# Nanobody edits against a DUF4920 domain-containing protein

The target is a DUF4920 domain-containing protein from Bacteroidota.

Target sequence: MDAKIKAKIVEVCPNKGCWLKLELENGETAMVKMKDYGFFLPVAAKGKTVVIDGEVKMKTTSVAELKHYAEDAKKSKAEIDAITKPEKEVRVTAKGIIIVE

Starting nanobody, numbered sequentially along the chain: QVQLQESGGGLVQAGGSLRLSCAASGQTFSLAVMGWFRQAPGKEREFVALIFLSGGTPYYADSVQGRFTISRDNAETTVYLQMNSLKPEDTAVYYCAAVTKSAYILGVPWQYWGQGTQVTVSS

Folding the sequences together gives this model.
Amino acid sequence: MDAKIKAKIVEVCPNKGCWLKLELENGETAMVKMKDYGFFLPVAAKGKTVVIDGEVKMKTTSVAELKHYAEDAKKSKAEIDAITKPEKEVRVTAKGIIIVE
Amino acid sequence: QVQLQESGGGLVQAGGSLRLSCAASGQTFSLAVMGWFRQAPGKEREFVALIFLSGGTPYYADSVQGRFTISRDNAETTVYLQMNSLKPEDTAVYYCAAVTKSAYILGVPWQYWGQGTQVTVSS
Repeated sequence: MDAKIKAKIVEVCPNKGCWLKLELENGETAMVKMKDYGFFLPVAAKGKTVVIDGEVKMKTTSVAELKHYAEDAKKSKAEIDAITKPEKEVRVTAKGIIIVE
Repeated sequence: QVQLQESGGGLVQAGGSLRLSCAASGQTFSLAVMGWFRQAPGKEREFVALIFLSGGTPYYADSVQGRFTISRDNAETTVYLQMNSLKPEDTAVYYCAAVTKSAYILGVPWQYWGQGTQVTVSS
């Protein structure tokens, strides 16, 4: 889904062209990569608000996969059994980005 | 290169309205986004509004949402900021700014800035 998204930068990859992490208005985080090029944002851009033009995808990690990861991490049976919902991660492939704050 | 020239600033009573204009000249075909920032005395410059020259929904700072409207003239590269229900807190120098298509793709900060126009809202 193509969208223009206003969000706050919470992490910037220290190597140019890596990624950004955003905090969305609903409190969830998103991982952003530029479609064709790396970002020209310095690490000092952390904390700034941006509008991102891009394709948004949801990645969902199933309950079964989450339980498998918890088993690999040697979680207790009670902790594993408490996993009842898949996790969603917002992934954005950015076509452009504007710093607004 | 691109030059930006603001106009329309002035003194206005609280509750009043004012319309700012920003005329872009030069290689304006290279622009992707235009917008407005403002700086009040003793404060950092803050974002007000932006518009995509390709179309789509403008974006506004929360403090001006519902009171300010950014628009543009398709025949010329001129952007307007209609400011309604003005408050003393809106007193600032208002700057027009622009980002090229290449800067937008790469995430480079705003490249072109006007000289600013003063808006003063008296109580």

All structures and outcomes here come from computational prediction, not from experiment.

## Val108→Leu + Pro109→Gly

Under Val108→Leu + Pro109→Gly, predicted affinity holds steady. In the binder's CDR3, Leu108 rests against target Phe40 as valine does, and Gly109 gives up only a faint contact with target Ile99. The starting sequence remains the working design.

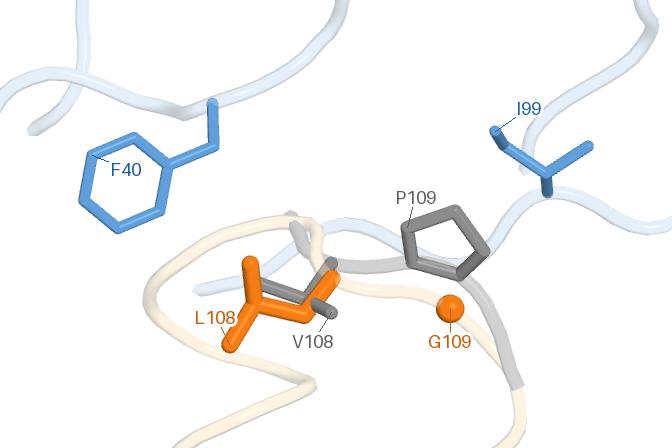
Val108→Leu + Pro109→Gly near target Phe40 and Ile99, with old side chains gray, new ones orange and target residues blue. These views use one predicted model apiece and draw its polar contacts as dashes; only those that persist from model to model count as bonds in the text.

## Tyr59→Phe + Ile105→Arg

Under Tyr59→Phe + Ile105→Arg, predicted binding is better. In CDR2, Phe59 loses tyrosine's hydrogen bond to the target's Lys4 backbone but still lies against Lys4, Lys6 and Val51. Arg105 in CDR3 leaves target Tyr37 and only grazes Met34, Lys95 and Gly96. Binder Asp62 gains a salt bridge to target Lys6, which may account for the improvement. Both edits enter the working design.

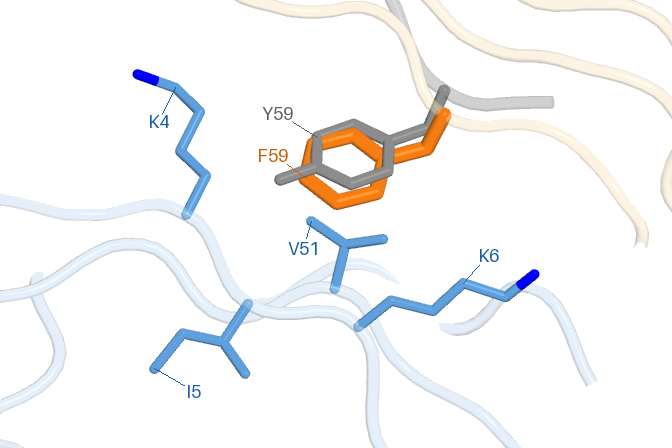
Tyr59→Phe beside target Lys4, Ile5, Lys6 and Val51.

## Phe52→Leu + Leu106→Tyr

With Phe52→Leu + Leu106→Tyr, modelled binding deteriorates sharply, and the mutant has no reliable placement. In the working design, CDR2's Phe52 covers target Lys4, Val51 and Ile98, while CDR3's Leu106 touches target Phe40 and hydrogen-bonds to it backbone to backbone. Leucine may cover the first patch less well than a flat ring.

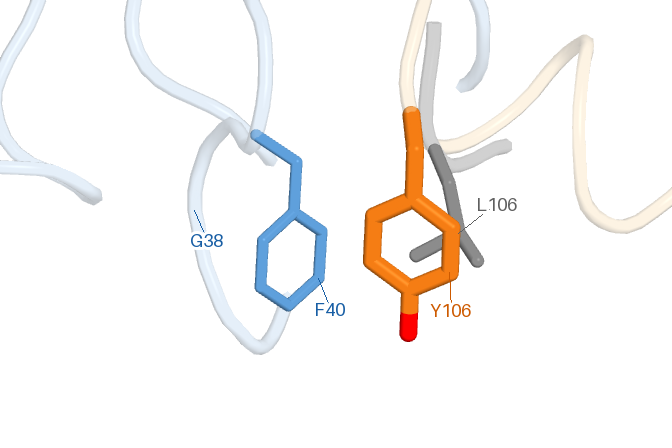
Leu106→Tyr beside target Gly38 and Phe40.

## Tyr104→Arg + Leu106→Phe

Under Tyr104→Arg + Leu106→Phe, predicted affinity drops steeply, leaving the binding mode uncertain. CDR3's Tyr104 hydrogen-bonds to target Asp53, lies across Asp53, Gly96, Ile97 and Ile98, and pairs its backbone with Ile97. Flexible arginine may replace that ring poorly despite the nearby acid, though Phe106 could also contribute.

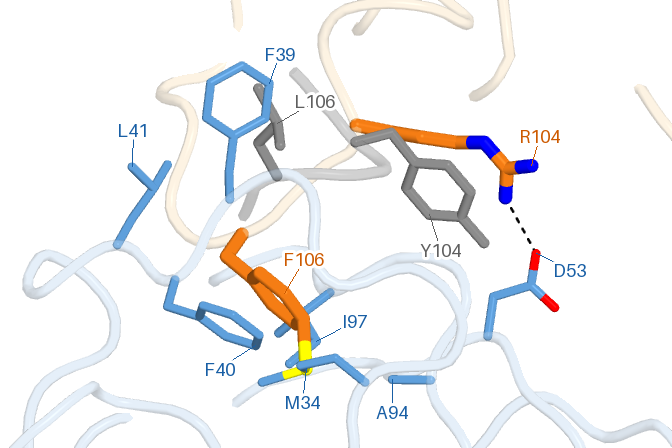
Tyr104→Arg + Leu106→Phe among target residues including Phe40, Asp53 and Ile97.

## Tyr104→Lys + Arg105→Pro

Under Tyr104→Lys + Arg105→Pro, computed binding is worse, and no dependable complex emerges. Lysine lacks the ring that covers target Gly96 to Ile98. Arg105 has little contact to lose, but proline could distort the adjacent backbone pairing with target Ile97.

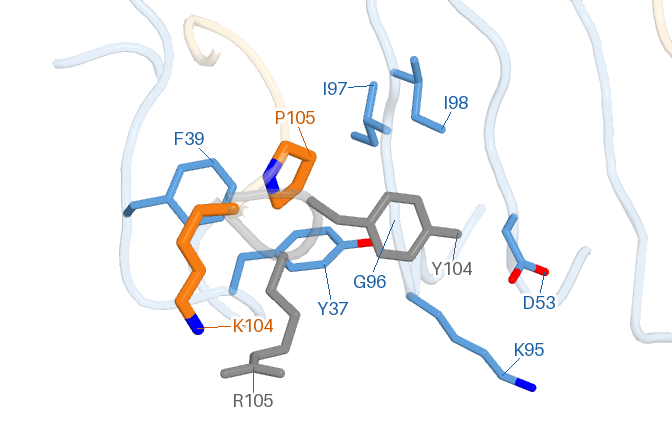
Tyr104→Lys + Arg105→Pro near target Asp53 and Lys95 to Ile98.

## Leu50→Lys + Phe52→Tyr

For Leu50→Lys + Phe52→Tyr, predicted binding deteriorates greatly, and the mutant's position is unresolved. CDR2's Leu50 sits at the edge of target Val51, Ile98 and Val100, where a charge is probably costly. Tyr52 adds a hydroxyl to the neighbouring ring, and this mutant cannot separate the two effects.

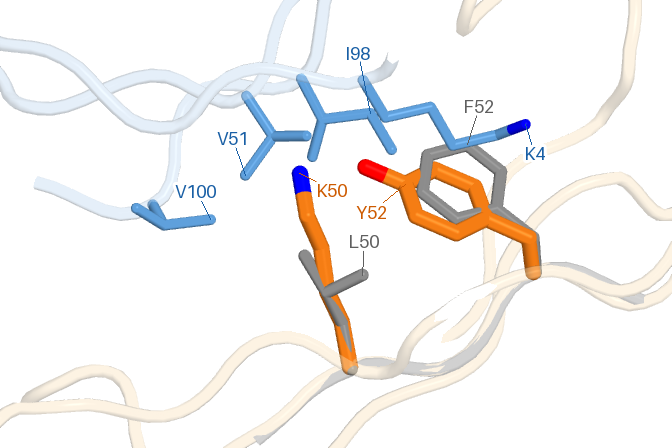
Leu50→Lys + Phe52→Tyr laid onto the earlier design's pose, near target Lys4, Val51, Ile98 and Val100.

## Phe59→Tyr + Tyr104→Ser

Under Phe59→Tyr + Tyr104→Ser, modelled affinity goes down. Tyr59 restores its hydrogen bond to the target's Lys4 backbone. Ser104 keeps the backbone pairing with target Ile97 but loses the ring contacts and the bond to Asp53, and binder Leu106 releases target Phe40. Backbone pairing alone appears insufficient at position 104.

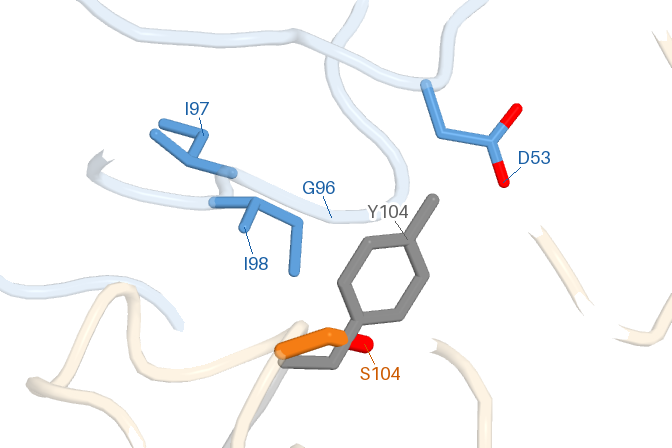
Tyr104→Ser beside target Asp53, Gly96, Ile97 and Ile98.

## Phe59→Tyr + Gly107→Ser

Under Phe59→Tyr + Gly107→Ser, predicted binding is worse. Tyr59 again bonds to target Lys4, and CDR3's Ser107 rests on target Leu41, which glycine only brushes. However, binder Asp62 loses its salt bridge to target Lys6 and binder Leu106 loses target Phe40, apparently outweighing the gains.

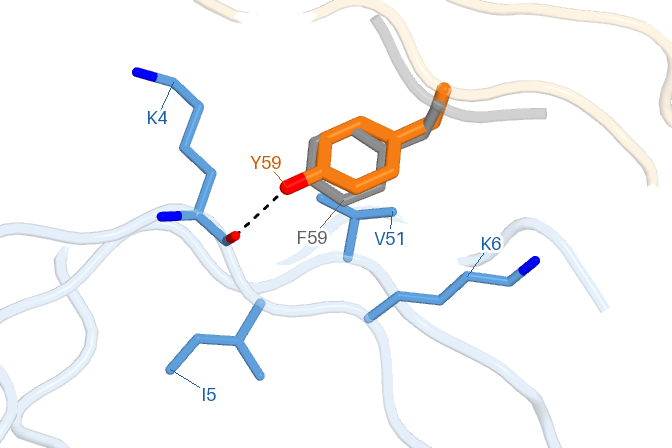
Phe59→Tyr beside target Lys4, Ile5, Lys6 and Val51.

## Phe59→Tyr + Tyr104→Leu

With Phe59→Tyr + Tyr104→Leu, computed binding deteriorates, and the mutant cannot be placed reliably. Leucine is hydrophobic but offers neither a flat face nor a hydroxyl for target Asp53. The return to Tyr59 may share the blame.

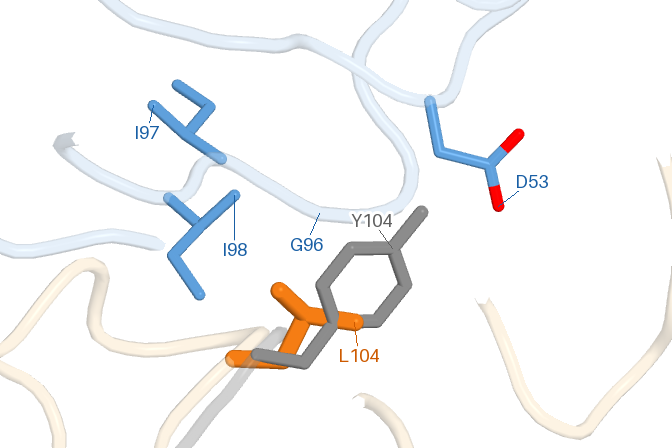
Tyr104→Leu beside target Asp53, Gly96, Ile97 and Ile98.

## Phe52→Gln + Leu106→Ile

Under Phe52→Gln + Leu106→Ile, predicted affinity falls a long way, with no trustworthy binding geometry. Glutamine puts a polar amide where a ring covers target Val51 and Ile98. Isoleucine branches close to the backbone, which might disturb the pairing with target Phe40.

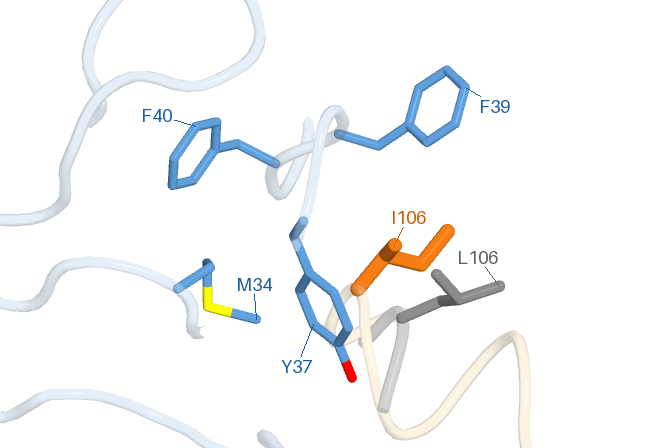
Leu106→Ile near target Met34, Tyr37, Phe39 and Phe40.

## Leu50→Phe + Tyr104→Trp

Under Leu50→Phe + Tyr104→Trp, modelled binding is much worse, and the arrangement of the complex is uncertain. Both side chains grow beside target Ile98, so crowding is plausible. Tryptophan also lacks the hydroxyl that tyrosine offers target Asp53.

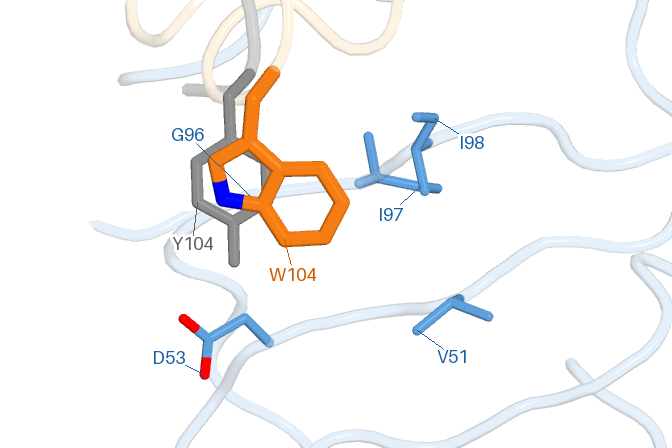
Tyr104→Trp near target Val51, Asp53 and Gly96 to Ile98.

## Phe52→Leu + Arg105→Tyr

For Phe52→Leu + Arg105→Tyr, predicted binding deteriorates severely, without a settled placement. Arg105 makes only glancing contacts, so losing the ring over target Lys4, Val51 and Ile98 is the likelier cause, as in the earlier Leu52 mutant. None of the mutants so far enters the working design except Tyr59→Phe + Ile105→Arg.

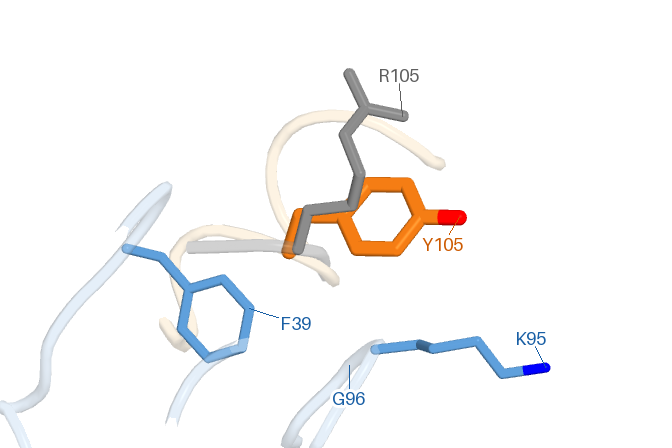
Arg105→Tyr near target Phe39, Lys95 and Gly96.

## Gly55→Asp + Pro109→Gly

Under Gly55→Asp + Pro109→Gly, predicted affinity goes up. In CDR2, Asp55 forms a salt bridge with target Lys4, which glycine scarcely reaches. Binder Leu50, Thr57 and Phe59 gain contacts with target Val51, Lys4 and Ile5, respectively, while Leu106's packing against target Phe40 lapses.

Position 109 has no lasting contact either way, and Gly109 appeared earlier in a neutral mutant, so the charge pair is the probable source. Both edits are carried forward.

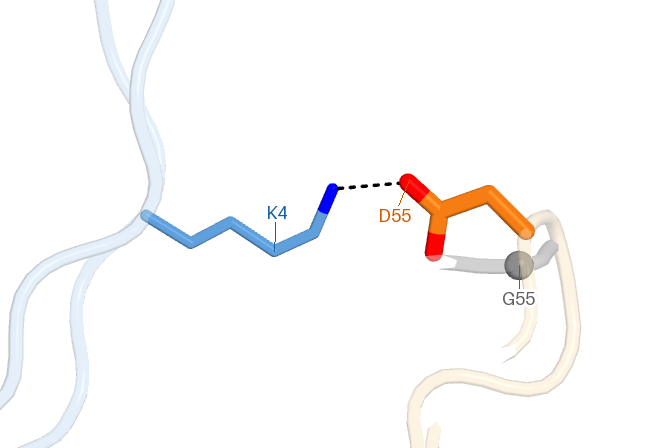
Gly55→Asp beside target Lys4.

## Phe29→Ser + Phe52→Tyr

Under Phe29→Ser + Phe52→Tyr, computed binding is essentially unaffected. CDR1 position 29 stays clear of the target, while Tyr52 keeps target Lys4 and Val51 and also reaches Asp53. This tolerance points to Lys50 as the problem in the earlier Tyr52 mutant, although the background differs. The working design is unchanged.

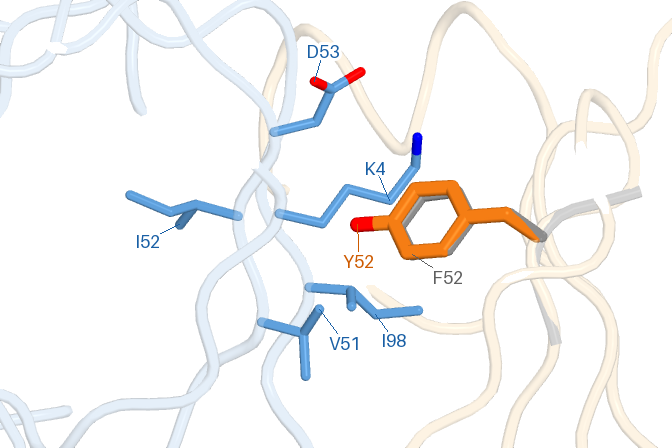
Phe52→Tyr near target Lys4, Val51, Ile52, Asp53 and Ile98.

## Phe59→Asn + Leu106→Phe

With Phe59→Asn + Leu106→Phe, predicted binding deteriorates. The small, polar Asn59 retains target Val51 but loses Lys4, Ile5 and Lys6, and binder Asp62's salt bridge disappears. Phe106 leans on target Gly38 and Phe40 without leucine's backbone hydrogen bond, which seems poor compensation.

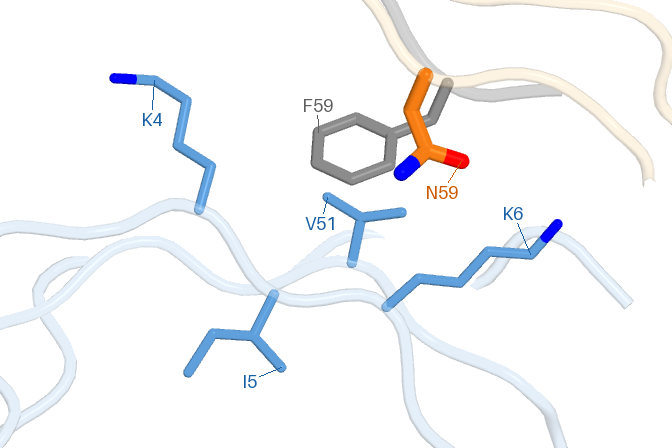
Phe59→Asn beside target Lys4, Ile5, Lys6 and Val51.

## Phe52→Glu + Phe59→Tyr

Under Phe52→Glu + Phe59→Tyr, modelled affinity drops markedly. Glu52 forms a salt bridge with target Lys4 but loses Val51 and sits near the like charge of target Asp53. Tyr59 loses target Lys4 and Ile5, and binder Tyr104 loses its bond to the Asp53 backbone. The new charge pair apparently cannot offset lost packing and repulsion.

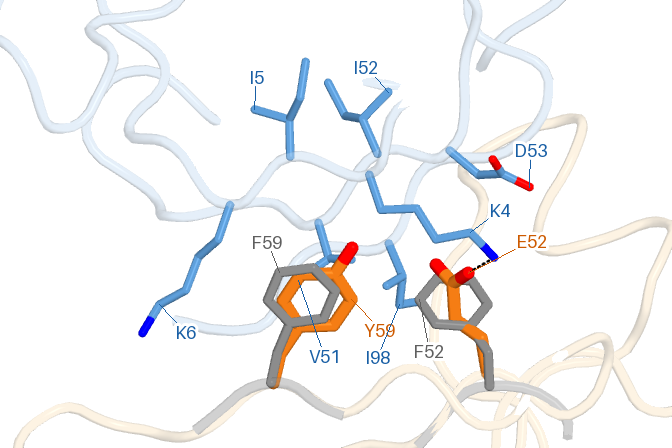
Phe52→Glu + Phe59→Tyr among target residues including Lys4, Lys6, Val51 and Asp53.

## Leu50→Thr + Gly107→Leu

Under Leu50→Thr + Gly107→Leu, predicted binding is far worse. The shorter Thr50 only skims target Val51. Leu107 presses against target Leu41 and Ile97 to Ile99, but binder Tyr104 loses its packing against Ile97 and its bond to the Asp53 backbone. Binder Asp62 also approaches the like charge of target Glu25. Bulk at position 107 may shift the interface.

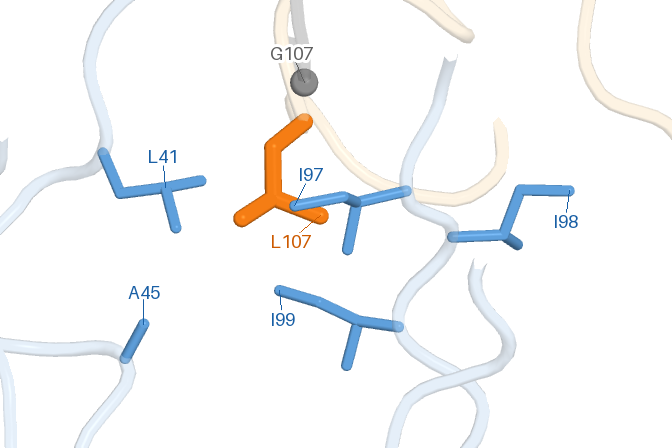
Gly107→Leu near target Leu41, Ala45 and Ile97 to Ile99.

## Val33→Ile + Leu106→Gly

For Val33→Ile + Leu106→Gly, predicted binding improves. CDR1's Ile33 touches target Ile98 more lightly than valine does, and Gly106 gives up the backbone bond to target Phe40, while binder Val99 gains contact with Ile98. These contacts do not readily explain the gain, and neither edit is isolated. Both are kept.

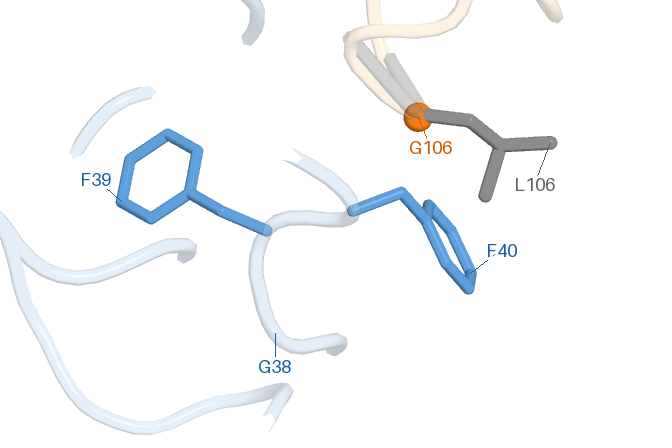
Leu106→Gly near target Gly38, Phe39 and Phe40.

## Final design

The best design carries Val33→Ile, Gly55→Asp, Tyr59→Phe, Ile105→Arg, Leu106→Gly and Pro109→Gly. It is predicted to bind far better than the start, through a confidently modelled interface.

Final sequence: QVQLQESGGGLVQAGGSLRLSCAASGQTFSLAIMGWFRQAPGKEREFVALIFLSDGTPFYADSVQGRFTISRDNAETTVYLQMNSLKPEDTAVYYCAAVTKSAYRGGVGWQYWGQGTQVTVSS

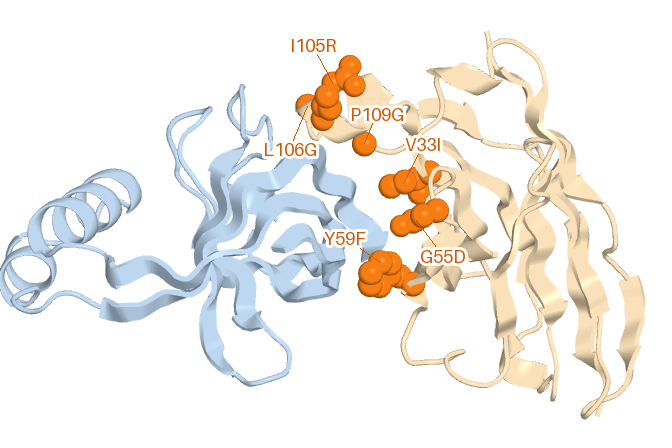
The whole final complex, with the target pale blue, the binder pale orange and side chains that differ from the start as orange spheres.

## What the predictions favor

The predictions favor a binder that covers the target's strands at Lys4 to Lys6, Val51 to Asp53 and Gly96 to Glu101. Because every mutant combines edits, preferences at single positions are inferences.

On the binder, CDR2 does best with leucine at 50 against target Val51, phenylalanine or tyrosine at 52, and phenylalanine at 59. The rings lie over target Val51 and the lysine side chains, while binder Asp55 and Asp62 pair with the charges of target Lys4 and Lys6.

In CDR3, Tyr104 combines a ring against target Gly96 to Ile98, a hydrogen bond to Asp53 and backbone pairing with Ile97. Every mutant replacing it fares worse. Binder Val99 and Trp110 flank target Ile98, Trp110 bonds to the Ile99 backbone, and framework Phe47 covers target Val100 and Glu101. Glycine suits binder positions 106 and 107, and contact with target Tyr37 and Phe40 appears dispensable.

The predictions disfavor non-aromatic residues at binder positions 52 and 59, especially an acid at 52 beside target Asp53. They also disfavor charged, bulkier or shorter polar residues at 50, aromatic bulk at 106, and added side chains at 107.